The target is the phosphocarrier protein HPr from Mycoplasmatota.

Target sequence: MEREFVVTNEQGIHARPATKLVQLANDFSADLDLLYKGSTVDLKSIMGVLSLGVTRGSLVVIRANGEDENEAIKQITKFFQELNN

Starting antibody Fv, with VH and VL each numbered sequentially: VH: DVQLQESGPSLVKPSQTLSLTCSVTGDTRRVRFWSWIRKFPGNRLEYMGYVFDDELTVYNPSLKSRISITRDTSKNQYYLDLNSVTTEDTATYYCANRSGRYWGQGTLVTVSA VL: DIVLTQSPATLSVTPGNSVSLSCRASQSVSFRLHWYQQKSHESPRLLIKYTESLVSGIPSRFSGSGSGTDFTLSINSVETEDFGMYFCQQSYSDTYTFGGGTKLEIK

Predicted starting complex, target first:
């Protein structure tokens, strides 16, 4: 299951929102990946998420696979709404 | 599937250091945040702190410099040290992962002279 | 610290009836509010994560709702196994806090 998100906050996915996103991802059993500019990283890895350097205006894709993939994507959607507010 | 078990003393004297071990078994590849929680008499729960991949540690400010949470990944163990205890530290201590999905059984620690 | 106030402190219910438990935060915790059950002599059991996400293995009669400062745990058609303590917990701030709990008991 994949869902696209546009990052509109000024600083992108920097250390604080990256930590919150990784915490959220670690609370679900599904495999979760963050895709950006042809790179794929484990969404459950704080070092992985930070390495992508996601900036304002970026399109990212979240790939989810597992029993709770729908709930994971639902809560990740709320994260991006929070981030972009 | 992950299982946690607390071990350590059940009685500690005031001013000593309370030291507990959490032993982890099962598939830990997907569990990267480890925490300690305690329950006081009267059913009040306190989140003491957590550690992530030995690189991030977050402590409850009310415990300030008295608390240390550390991990030995080679032994699948993580530890709580609480310095300078008083009778107010009498509680049931739980290890858990940060999300609260997996809990140990809890261990009662009494601080008494 | 973010204070979570649970009400009522005790809720007496006849099995088969439905109940709602309240958790109010002293400031917004966004959607980062979780619910636990704890029975006597047992470890806490996570029921609901992130306001509304039912944890695997938890009966569907449990549901969560709310946002910001006001949150509700609902139990549809309470069963005898549901009696015990219920706690909310926030993970919005760096210092996680629990509510004071609601005791659910048989009427």
């Amino acid at each position: 299951m994949e869902r696209e998100f546009v990052v509109t906050n000024e600083q992108g996915i920097h250390a604080r929102p990256a930590t919150k996103l990784v915490q959220l991802a670690n609370d679900f059993s599904a495999d979760l990946d963050l895709l950006y500019k042809g790179s794929t990283v484990d969404l459950k890895s704080i070092m992985g998420v930070l390495s992508l350097g996601v900036t304002r205006g970026s399109l990212v894709v979240i790939r989810a696979n597992g029993e709770d993939e729908n709930e994971a994507i639902k809560q990740i959607t709320k994260f991006f709404q929070e981030l972009n507010n | 599937d992950v299982q946690l078990q607390e071990s350590g003393p059940s009685l500690v004297k005031p001013s000593q250091t309370l030291s507990l071990t959490c032993s982890v078994t099962g598939d830990t590849r997907r569990v990267r945040f480890w925490s300690w929680i305690r329950k006081f008499p009267g059913n009040r729960l306190e989140y003491m702190g957590y550690v992530f991949d030995d690189e991030l540690t977050v402590y409850n400010p009310s415990l300030k410099s008295r608390i240390s949470i550390t991990r030995d990944t080679s032994k699948n163990q993580y530890y709580l040290d609480l310095n300078s205890v008083t009778t107010e530290d009498t509680a049931t201590y739980y290890c858990a992962n940060r999300s609260g999905r997996y809990w140990g059984q809890g261990t009662l620690v009494t601080v008494s002279a | 610290d973010i204070v979570l106030t649970q009400s009522p402190a005790t809720l007496s219910v006849t099995p088969g009836n439905s109940v709602s438990l309240s958790c109010r935060a002293s400031q917004s915790v966004s959607f980062r509010l979780h619910w636990y059950q704890q029975k006597s002599h047992e470890s806490p059991r996570l029921l609901i994560k992130y306001t509304e996400s039912l944890v695997s293995g938890i009966p569907s009669r449990f549901s969560g709702s709310g946002s910001g400062t006001d949150f509700t745990l609902s139990i549809n058609s309470v069963e005898t196994e549901d009696f015990g303590m219920y706690f909310c917990q926030q993970s919005y701030s760096d210092t996680y806090t629990f509510g004071g709990g609601t005791k659910l008991e048989i009427k």

All structures and binding effects here are computational predictions, not experimental measurements.

## Candidate 1

Problem: VH Arg30 forms a salt bridge with HPr Asp31 but lies near the like-charged Lys44. VH Arg98 engages HPr Gln23 and Asp27, and VL Tyr50 rests against HPr Leu24, Asp27, Phe28 and Gln75. What follows from VH Arg30Asn, VH Arg98His and VL Tyr50Asn together?

Solution: The modelled interface improves, and this becomes the current lead. VH Asn30 only grazes HPr Asp31, VH His98 leans on Gln23, and VL Asn50 keeps a hydrogen bond to Asp27. Relief of charge repulsion may help, but the thinner contacts at these positions do not explain the gain.

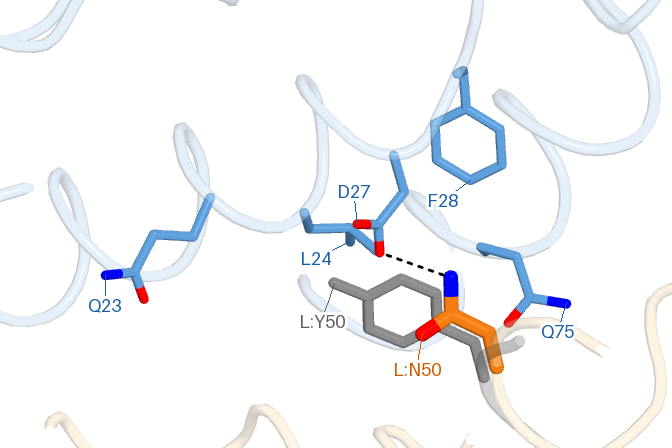
VL Tyr50Asn near HPr Leu24, Asp27, Phe28 and Gln75, with the old side chain gray, the new one orange and target residues blue, as in all close-ups. In every panel, a dashed line is a polar contact in that particular model; a bond that most other predictions lack is treated as absent in the text.

## Candidate 2

Problem: VH Phe52 touches HPr Ile46, while VL Arg32 contacts HPr Leu24 and pairs with Asp27. How do VH Phe52Ala and VL Arg32Pro fare?

Solution: The result is a far poorer predicted binder, with no reliable placement on HPr, and is set aside. Alanine removes a hydrophobic ring, while proline removes a charge and constrains the loop; either could be responsible.

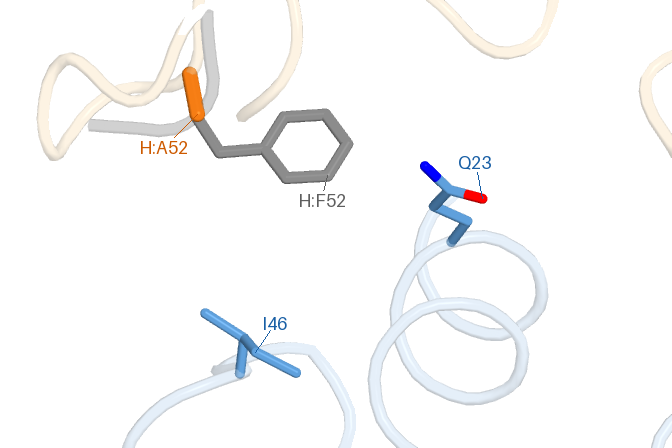
VH Phe52Ala with HPr Gln23 and Ile46.

## Candidate 3

Problem: VL Asn50 hydrogen-bonds to HPr Asp27, and VL Glu52 pairs with HPr Lys74 and Lys78. What do VL Asn50Tyr and Glu52Asp do in CDR-L2?

Solution: The pair is computed to be favorable and carries forward. The restored tyrosine covers HPr Leu24, Asp27, Phe28 and Gln75, hydrogen-bonding to Asp27 and, through backbone, Gln75. VL Asp52 keeps the salt bridges and also bonds to HPr Gln75. Broad packing beside a short acid probably suits this patch, though their contributions cannot be separated.

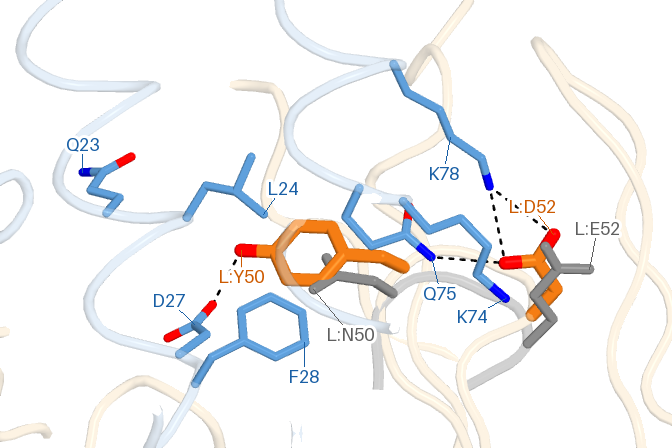
VL Asn50Tyr and Glu52Asp among HPr Leu24, Asp27, Phe28, Lys74, Gln75 and Lys78.

## Candidate 4

Problem: In CDR-L1, VL Phe31 lies against HPr Lys78 and Phe79. What is the effect of VL Phe31Asn?

Solution: The modelled interface deteriorates sharply, so phenylalanine stays. Asparagine hydrogen-bonds to HPr Gln75 and still touches Lys78, but loses Phe79, and several contacts elsewhere disappear. A small amide apparently cannot replace a ring on this nonpolar surface.

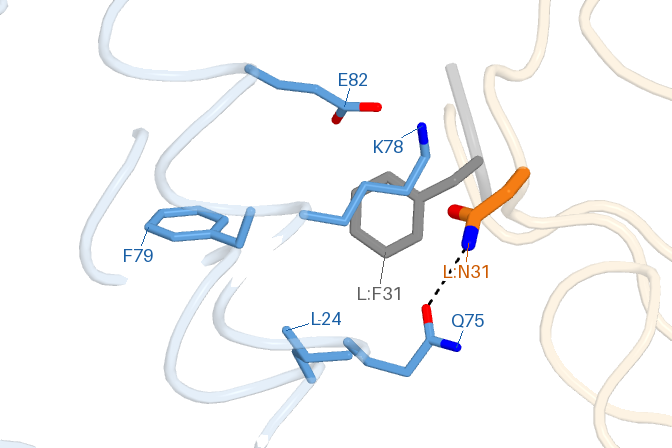
VL Phe31Asn beside HPr Gln75, Lys78 and Phe79.

## Candidate 5

Problem: VH Arg32 pairs with HPr Asp42 and bonds to the Lys44 backbone. VL Phe31 meets HPr Lys78 and Phe79, and VL Asp52 engages HPr Lys74, Gln75 and Lys78. What happens with VH Arg32Phe, VL Phe31Asn and VL Asp52Ser?

Solution: The set is computed to be strongly unfavorable and is dropped. No dependable binding geometry emerges. VL Phe31Asn is already costly alone, and removing complementary charges from both chains may compound the loss.

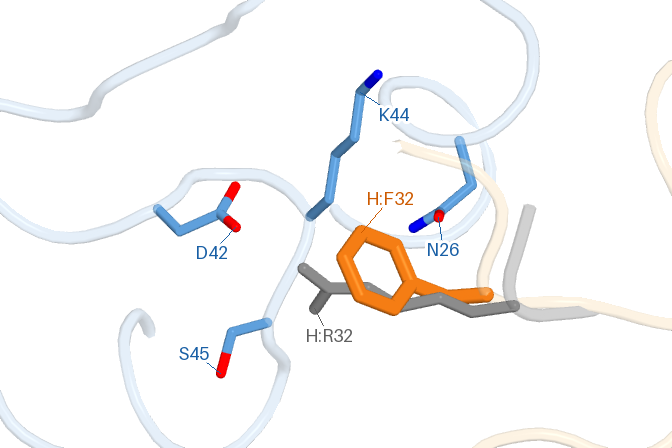
VH Arg32Phe near HPr Asp42 and Lys44.

## Candidate 6

Problem: VL Tyr50 spans HPr Leu24, Asp27, Phe28 and Gln75, whereas VL Thr51 just brushes HPr Lys78. How does the Fv respond to VL Tyr50Thr and Thr51Gln?

Solution: It becomes a much poorer predicted binder, and the current lead stands. VL Gln51 gains a hydrogen bond to HPr Lys78, but VL Thr50 hardly reaches the tyrosine's partners. VH His98 and Ser99 also lose their bonds to HPr Asp27. The new bond probably cannot repay these losses.

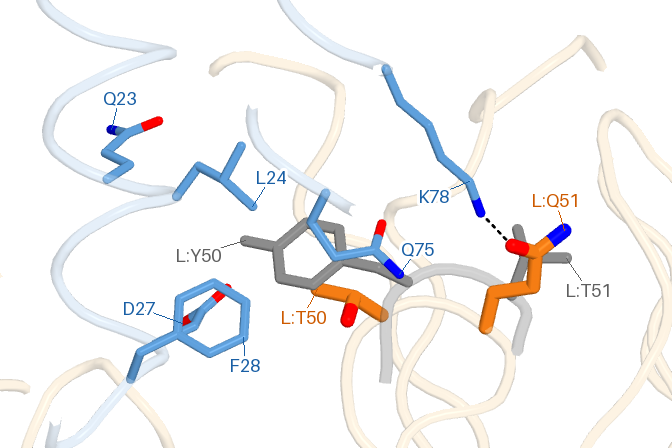
VL Tyr50Thr and Thr51Gln with HPr Leu24, Asp27, Phe28, Gln75 and Lys78.

## Candidate 7

Problem: VH Phe52 contacts HPr Val22 and Ile46, VH Glu55 bonds to the HPr Ile46 backbone, and VL Asp52 engages HPr Lys74, Gln75 and Lys78. Where do VH Phe52Gln, VH Glu55Trp and VL Asp52Glu take the design?

Solution: The modelled interface deteriorates greatly, and none is kept. VH Gln52 bonds to the HPr Lys44 backbone and retains Ile46 but loses Val22. VH Trp55 settles on HPr Met47, and VL Glu52 pairs only with Lys74. Lost hydrophobic cover and weaker charge pairing are both plausible causes.

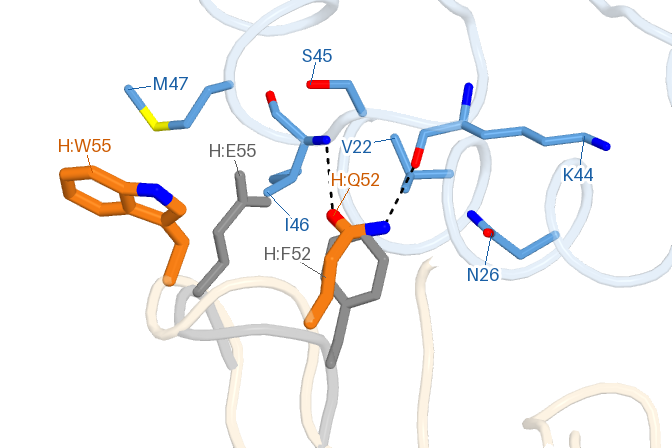
VH Phe52Gln and Glu55Trp around HPr Val22, Lys44, Ile46 and Met47.

## Candidate 8

Problem: VH Phe52 sits on HPr Val22 and Ile46. VH Leu56 skims HPr Thr19, Gln23 and Ile46, and VL Tyr96 skims Gln23. What comes of VH Phe52Met, VH Leu56Val and VL Tyr96Phe?

Solution: Together they are computed to be highly unfavorable and are discarded. VH Met52 only grazes HPr Thr19 and Gln23, VH Val56 has no lasting contact, and VL Phe96 remains marginal. Losing the packing on HPr Val22 and Ile46 suggests that shape matters as well as hydrophobicity, though no mutation is isolated.

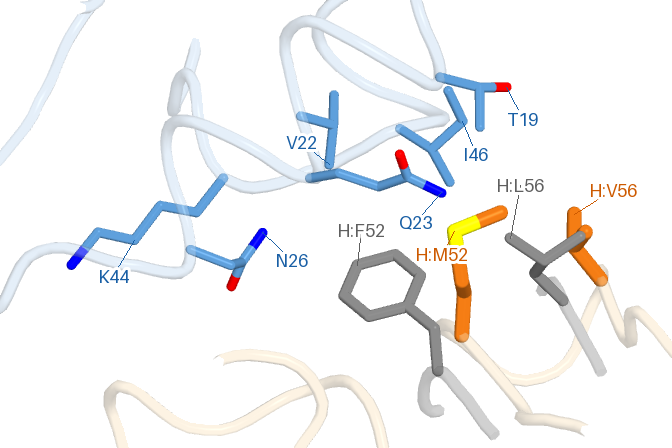
VH Phe52Met and Leu56Val near HPr Thr19, Val22, Gln23 and Ile46.

## Candidate 9

Problem: In CDR-H3, VH His98 leans on HPr Gln23 and hydrogen-bonds to Asp27. What does the reversion VH His98Arg do?

Solution: It gives a better predicted binder, which becomes the current lead. Arginine keeps the packing, bonds to the HPr Gln23 backbone and forms a salt bridge with Asp27. Its reach and positive charge likely suit this acid better than a mostly neutral histidine. A mutation within a successful group, as in candidate 1, need not be helpful itself.

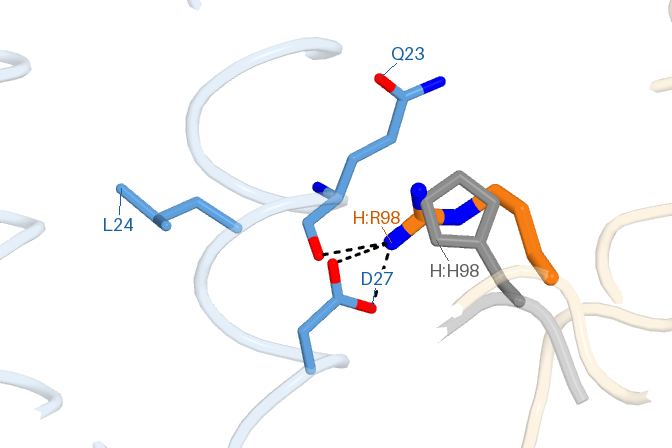
VH His98Arg beside HPr Gln23 and Asp27.

## Candidate 10

Problem: Next door, VH Ser99 rests against HPr Asp27. How does VH Ser99Tyr change the picture?

Solution: The modelled interface deteriorates, and serine remains. Tyrosine keeps HPr Asp27, reaches Phe28 and bonds to its backbone. These added contacts do not explain the outcome; the bulky ring may strain the loop.

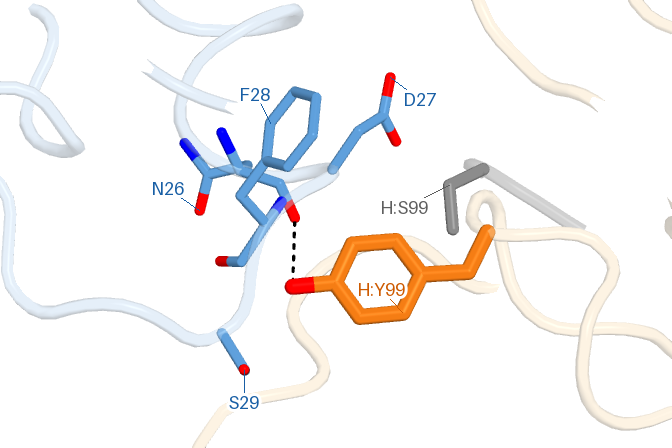
VH Ser99Tyr with HPr Asp27 and Phe28.

## Candidate 11

Problem: VL Tyr96, in CDR-L3, makes only a glancing contact with HPr Gln23. What results from VL Tyr96Asn?

Solution: The mutation is computed to be unfavorable and is not adopted. Asparagine has no persistent contact with HPr. So small a contact loss explains little, and the ring may instead support the neighboring loops.

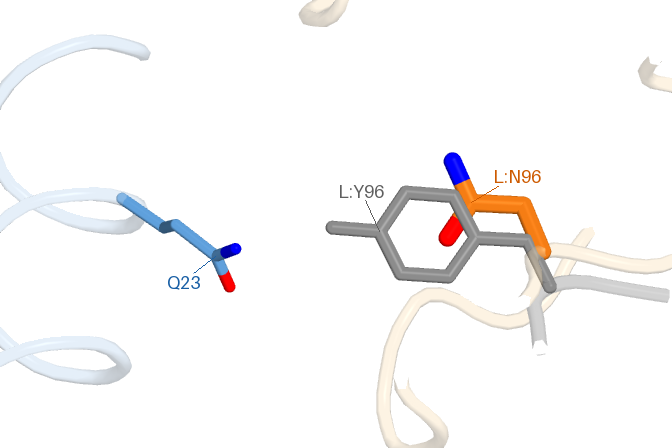
VL Tyr96Asn near HPr Gln23.

## Candidate 12

Problem: VL Ser30 hydrogen-bonds to HPr Glu82, VL Phe31 nestles among HPr Leu24, Gln75, Lys78 and Phe79, and VL Ser93 brushes HPr Lys20. What about VL Ser30Asn, Phe31Lys and Ser93Glu?

Solution: This is a far poorer predicted binder whose position on HPr is uncertain, so the current lead holds. Putting lysine on a largely nonpolar patch beside HPr Lys78 is a likely cause, although the other mutations may contribute.

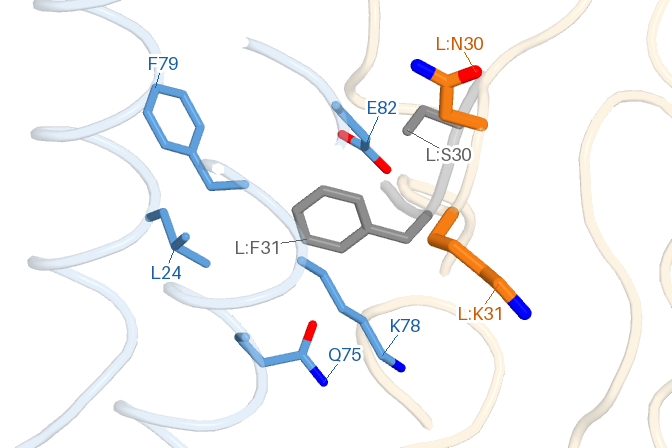
VL Phe31Lys and Ser30Asn with HPr Leu24, Lys78, Phe79 and Glu82.

## Candidate 13

Problem: VL Phe31 and Tyr50 together cover HPr Leu24, Asp27, Phe28, Gln75, Lys78 and Phe79, while VL Arg32 pairs with HPr Glu82. How do VL Phe31Asp, Arg32Asp and Tyr50Ser perform?

Solution: They are computed to be very unfavorable, yield no trustworthy complex and are left behind. Both rings vanish and new acids arrive near HPr Glu82, so lost packing and repulsion may act together.

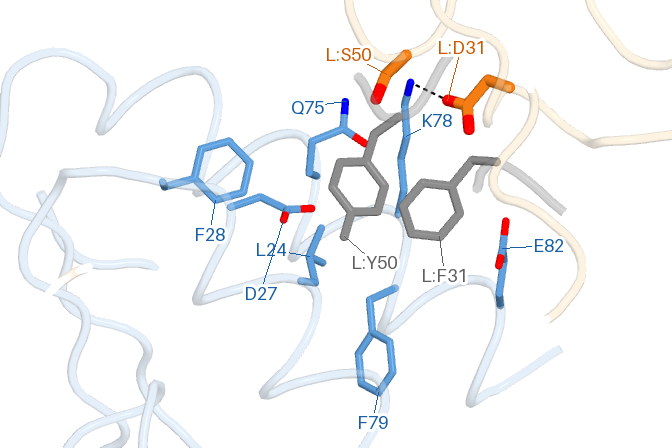
VL Tyr50Ser and Phe31Asp near HPr Leu24, Asp27, Phe28, Phe79 and Glu82.

## Candidate 14

Problem: VH Leu56 lightly touches HPr Thr19, and VL Asp52 pairs with HPr Lys74 and Lys78 while bonding to Gln75. What do VH Leu56Arg and VL Asp52Glu bring?

Solution: The modelled interface deteriorates markedly, and neither carries forward. VH Arg56 reaches HPr Ile46. VL Glu52 keeps the salt bridges, but its bond to HPr Gln75 is lost, as is that of VL Tyr50. The longer acid may disturb this network, or arginine may sit poorly against a hydrophobic residue.

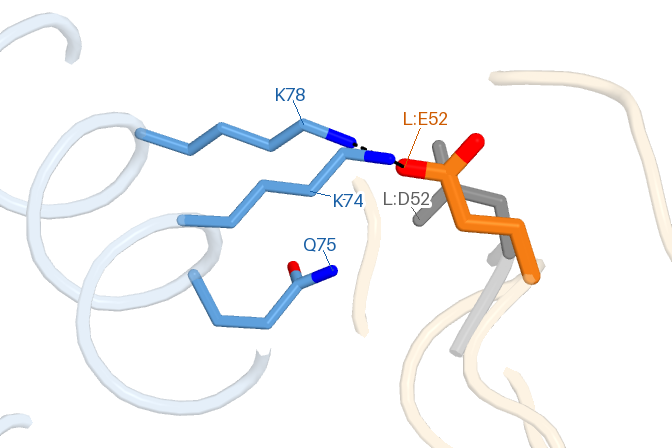
VL Asp52Glu with HPr Lys74, Gln75 and Lys78.

## Candidate 15

Problem: VH Asn30 hovers at the edge of HPr Asn26, Ser29 and Lys44, and VL Arg32 forms a salt bridge with HPr Glu82. What is the outcome of VH Asn30Lys with VL Arg32Tyr?

Solution: A better predicted binder results and takes over as the current lead. VH Lys30 pairs with HPr Asp31. VL Tyr32 gives up the salt bridge and lies along HPr Lys20, where a neutral ring can pack without charge repulsion. Either mutation, or both, could supply the gain.

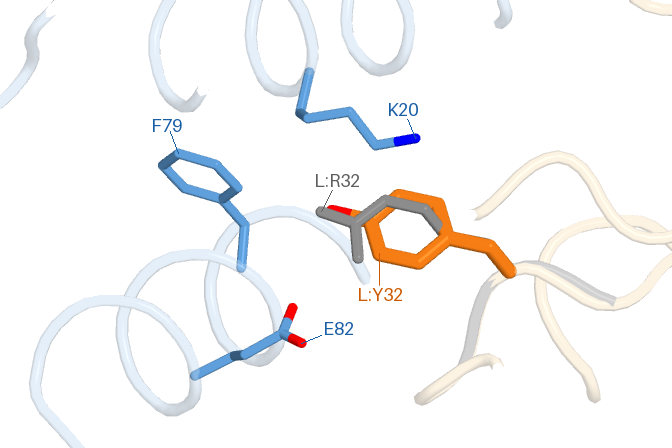
VL Arg32Tyr near HPr Lys20 and Glu82.

## Candidate 16

Problem: VL Tyr50 covers HPr Leu24, Asp27, Phe28 and Gln75, with hydrogen bonds to Asp27 and Gln75. What does VL Tyr50Arg do here?

Solution: The mutation is computed to be strongly unfavorable, so tyrosine stays. Arginine pairs with HPr Asp27, touches Leu24 and bonds to Gln75, but loses Phe28. VL Lys49 also lets go of HPr Asp27 and Phe28. The broad ring probably fits better, and a further positive charge near VL Lys49 and VH Arg98 may crowd the site.

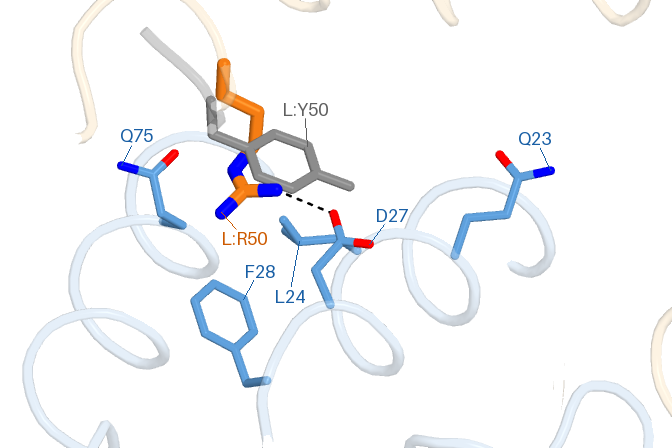
VL Tyr50Arg among HPr Leu24, Asp27, Phe28 and Gln75.

## Candidate 17

Problem: VL Phe31 contacts HPr Gln75, Lys78 and Phe79, and VL Asp52 engages HPr Lys74, Gln75 and Lys78. How do VL Phe31Asn and Asp52Ser behave in this background?

Solution: The candidate is a much poorer predicted binder and is passed over. VL Asn31 again bonds to HPr Gln75 and loses Phe79, while VL Ser52 scarcely reaches Lys74. VL Tyr50 and Ser53 lose their bonds to HPr Gln75. Since VL Phe31Asn is damaging alone, the serine's share is unclear.

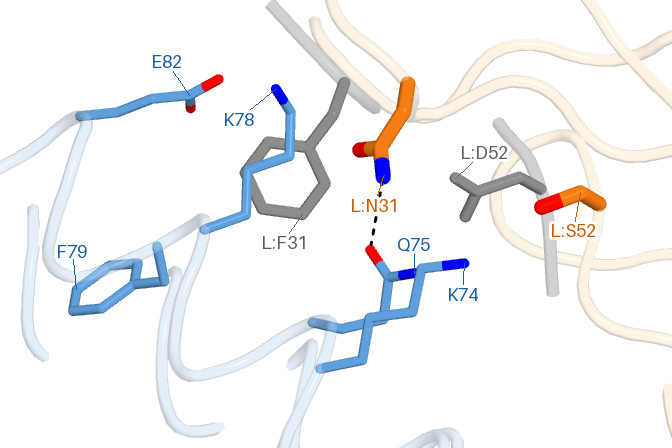
VL Phe31Asn and Asp52Ser beside HPr Lys74, Gln75, Lys78 and Phe79.

## Candidate 18

Problem: VH Arg98 engages HPr Gln23 and Asp27, VL Ser53 hydrogen-bonds to HPr Glu71 and Gln75, and VL Ser56 grazes HPr Glu67. What follows from VH Arg98His, VL Ser53Asp and VL Ser56Tyr?

Solution: The modelled interface deteriorates, and the current lead is retained. VH His98 trades the salt bridge to HPr Asp27 for a hydrogen bond. VL Asp53 loses the serine's bonds and abuts the like-charged HPr Glu71, while VL Tyr56 finds no stable partner. The histidine, in line with candidate 9, and the acid are the likelier causes.

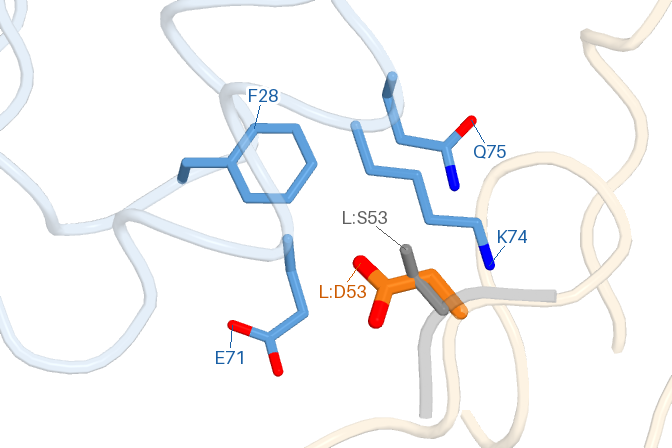
VL Ser53Asp near HPr Glu71 and Gln75.

## What the predictions favor

Candidate 15 is the best overall, a far better predicted binder than the starting Fv, with a confidently modelled interface. Its net mutations are VH Arg30Lys, VL Arg32Tyr and VL Glu52Asp.

Final sequence: VH: DVQLQESGPSLVKPSQTLSLTCSVTGDTRKVRFWSWIRKFPGNRLEYMGYVFDDELTVYNPSLKSRISITRDTSKNQYYLDLNSVTTEDTATYYCANRSGRYWGQGTLVTVSA VL: DIVLTQSPATLSVTPGNSVSLSCRASQSVSFYLHWYQQKSHESPRLLIKYTDSLVSGIPSRFSGSGSGTDFTLSINSVETEDFGMYFCQQSYSDTYTFGGGTKLEIK

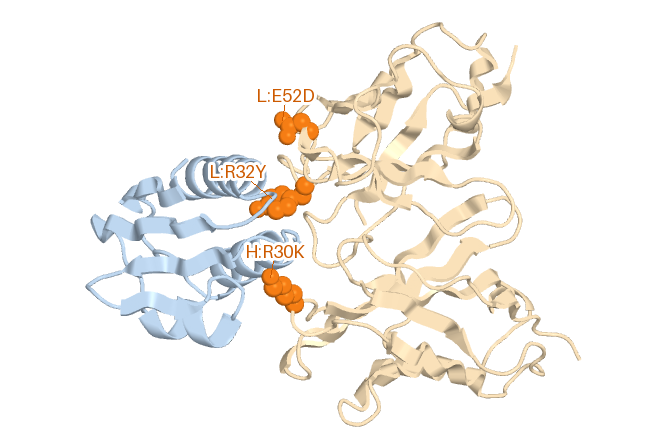
The whole final complex, with HPr pale blue, the Fv pale orange and side chains that differ from the start as orange spheres.

The predictions favor aromatic rings on HPr's helical face: VL Phe31 against HPr Lys78 and Phe79, and VL Tyr50 across HPr Leu24, Asp27, Phe28 and Gln75. They also favor the long, positive VH Arg98 at HPr Gln23 and Asp27. Single mutations support each of these choices.

Grouped mutations give less certain support for VH Phe52 on HPr Val22 and Ile46, VL Tyr32 along HPr Lys20, and a short acid, VL Asp52, at HPr Lys74 and Lys78. The same holds for the positive VH Lys30 and Arg32 facing HPr Asp31 and Asp42, and the small, neutral VL Ser53 at HPr Glu71 and Gln75.

The predictions disfavor trading the central rings for small polar or charged side chains, enlarging VH Ser99 to tyrosine, shrinking VL Tyr96 to asparagine and, more tentatively, placing acids beside HPr Glu71 or Glu82. In these models, a new hydrogen bond or salt bridge seldom makes up for lost aromatic packing.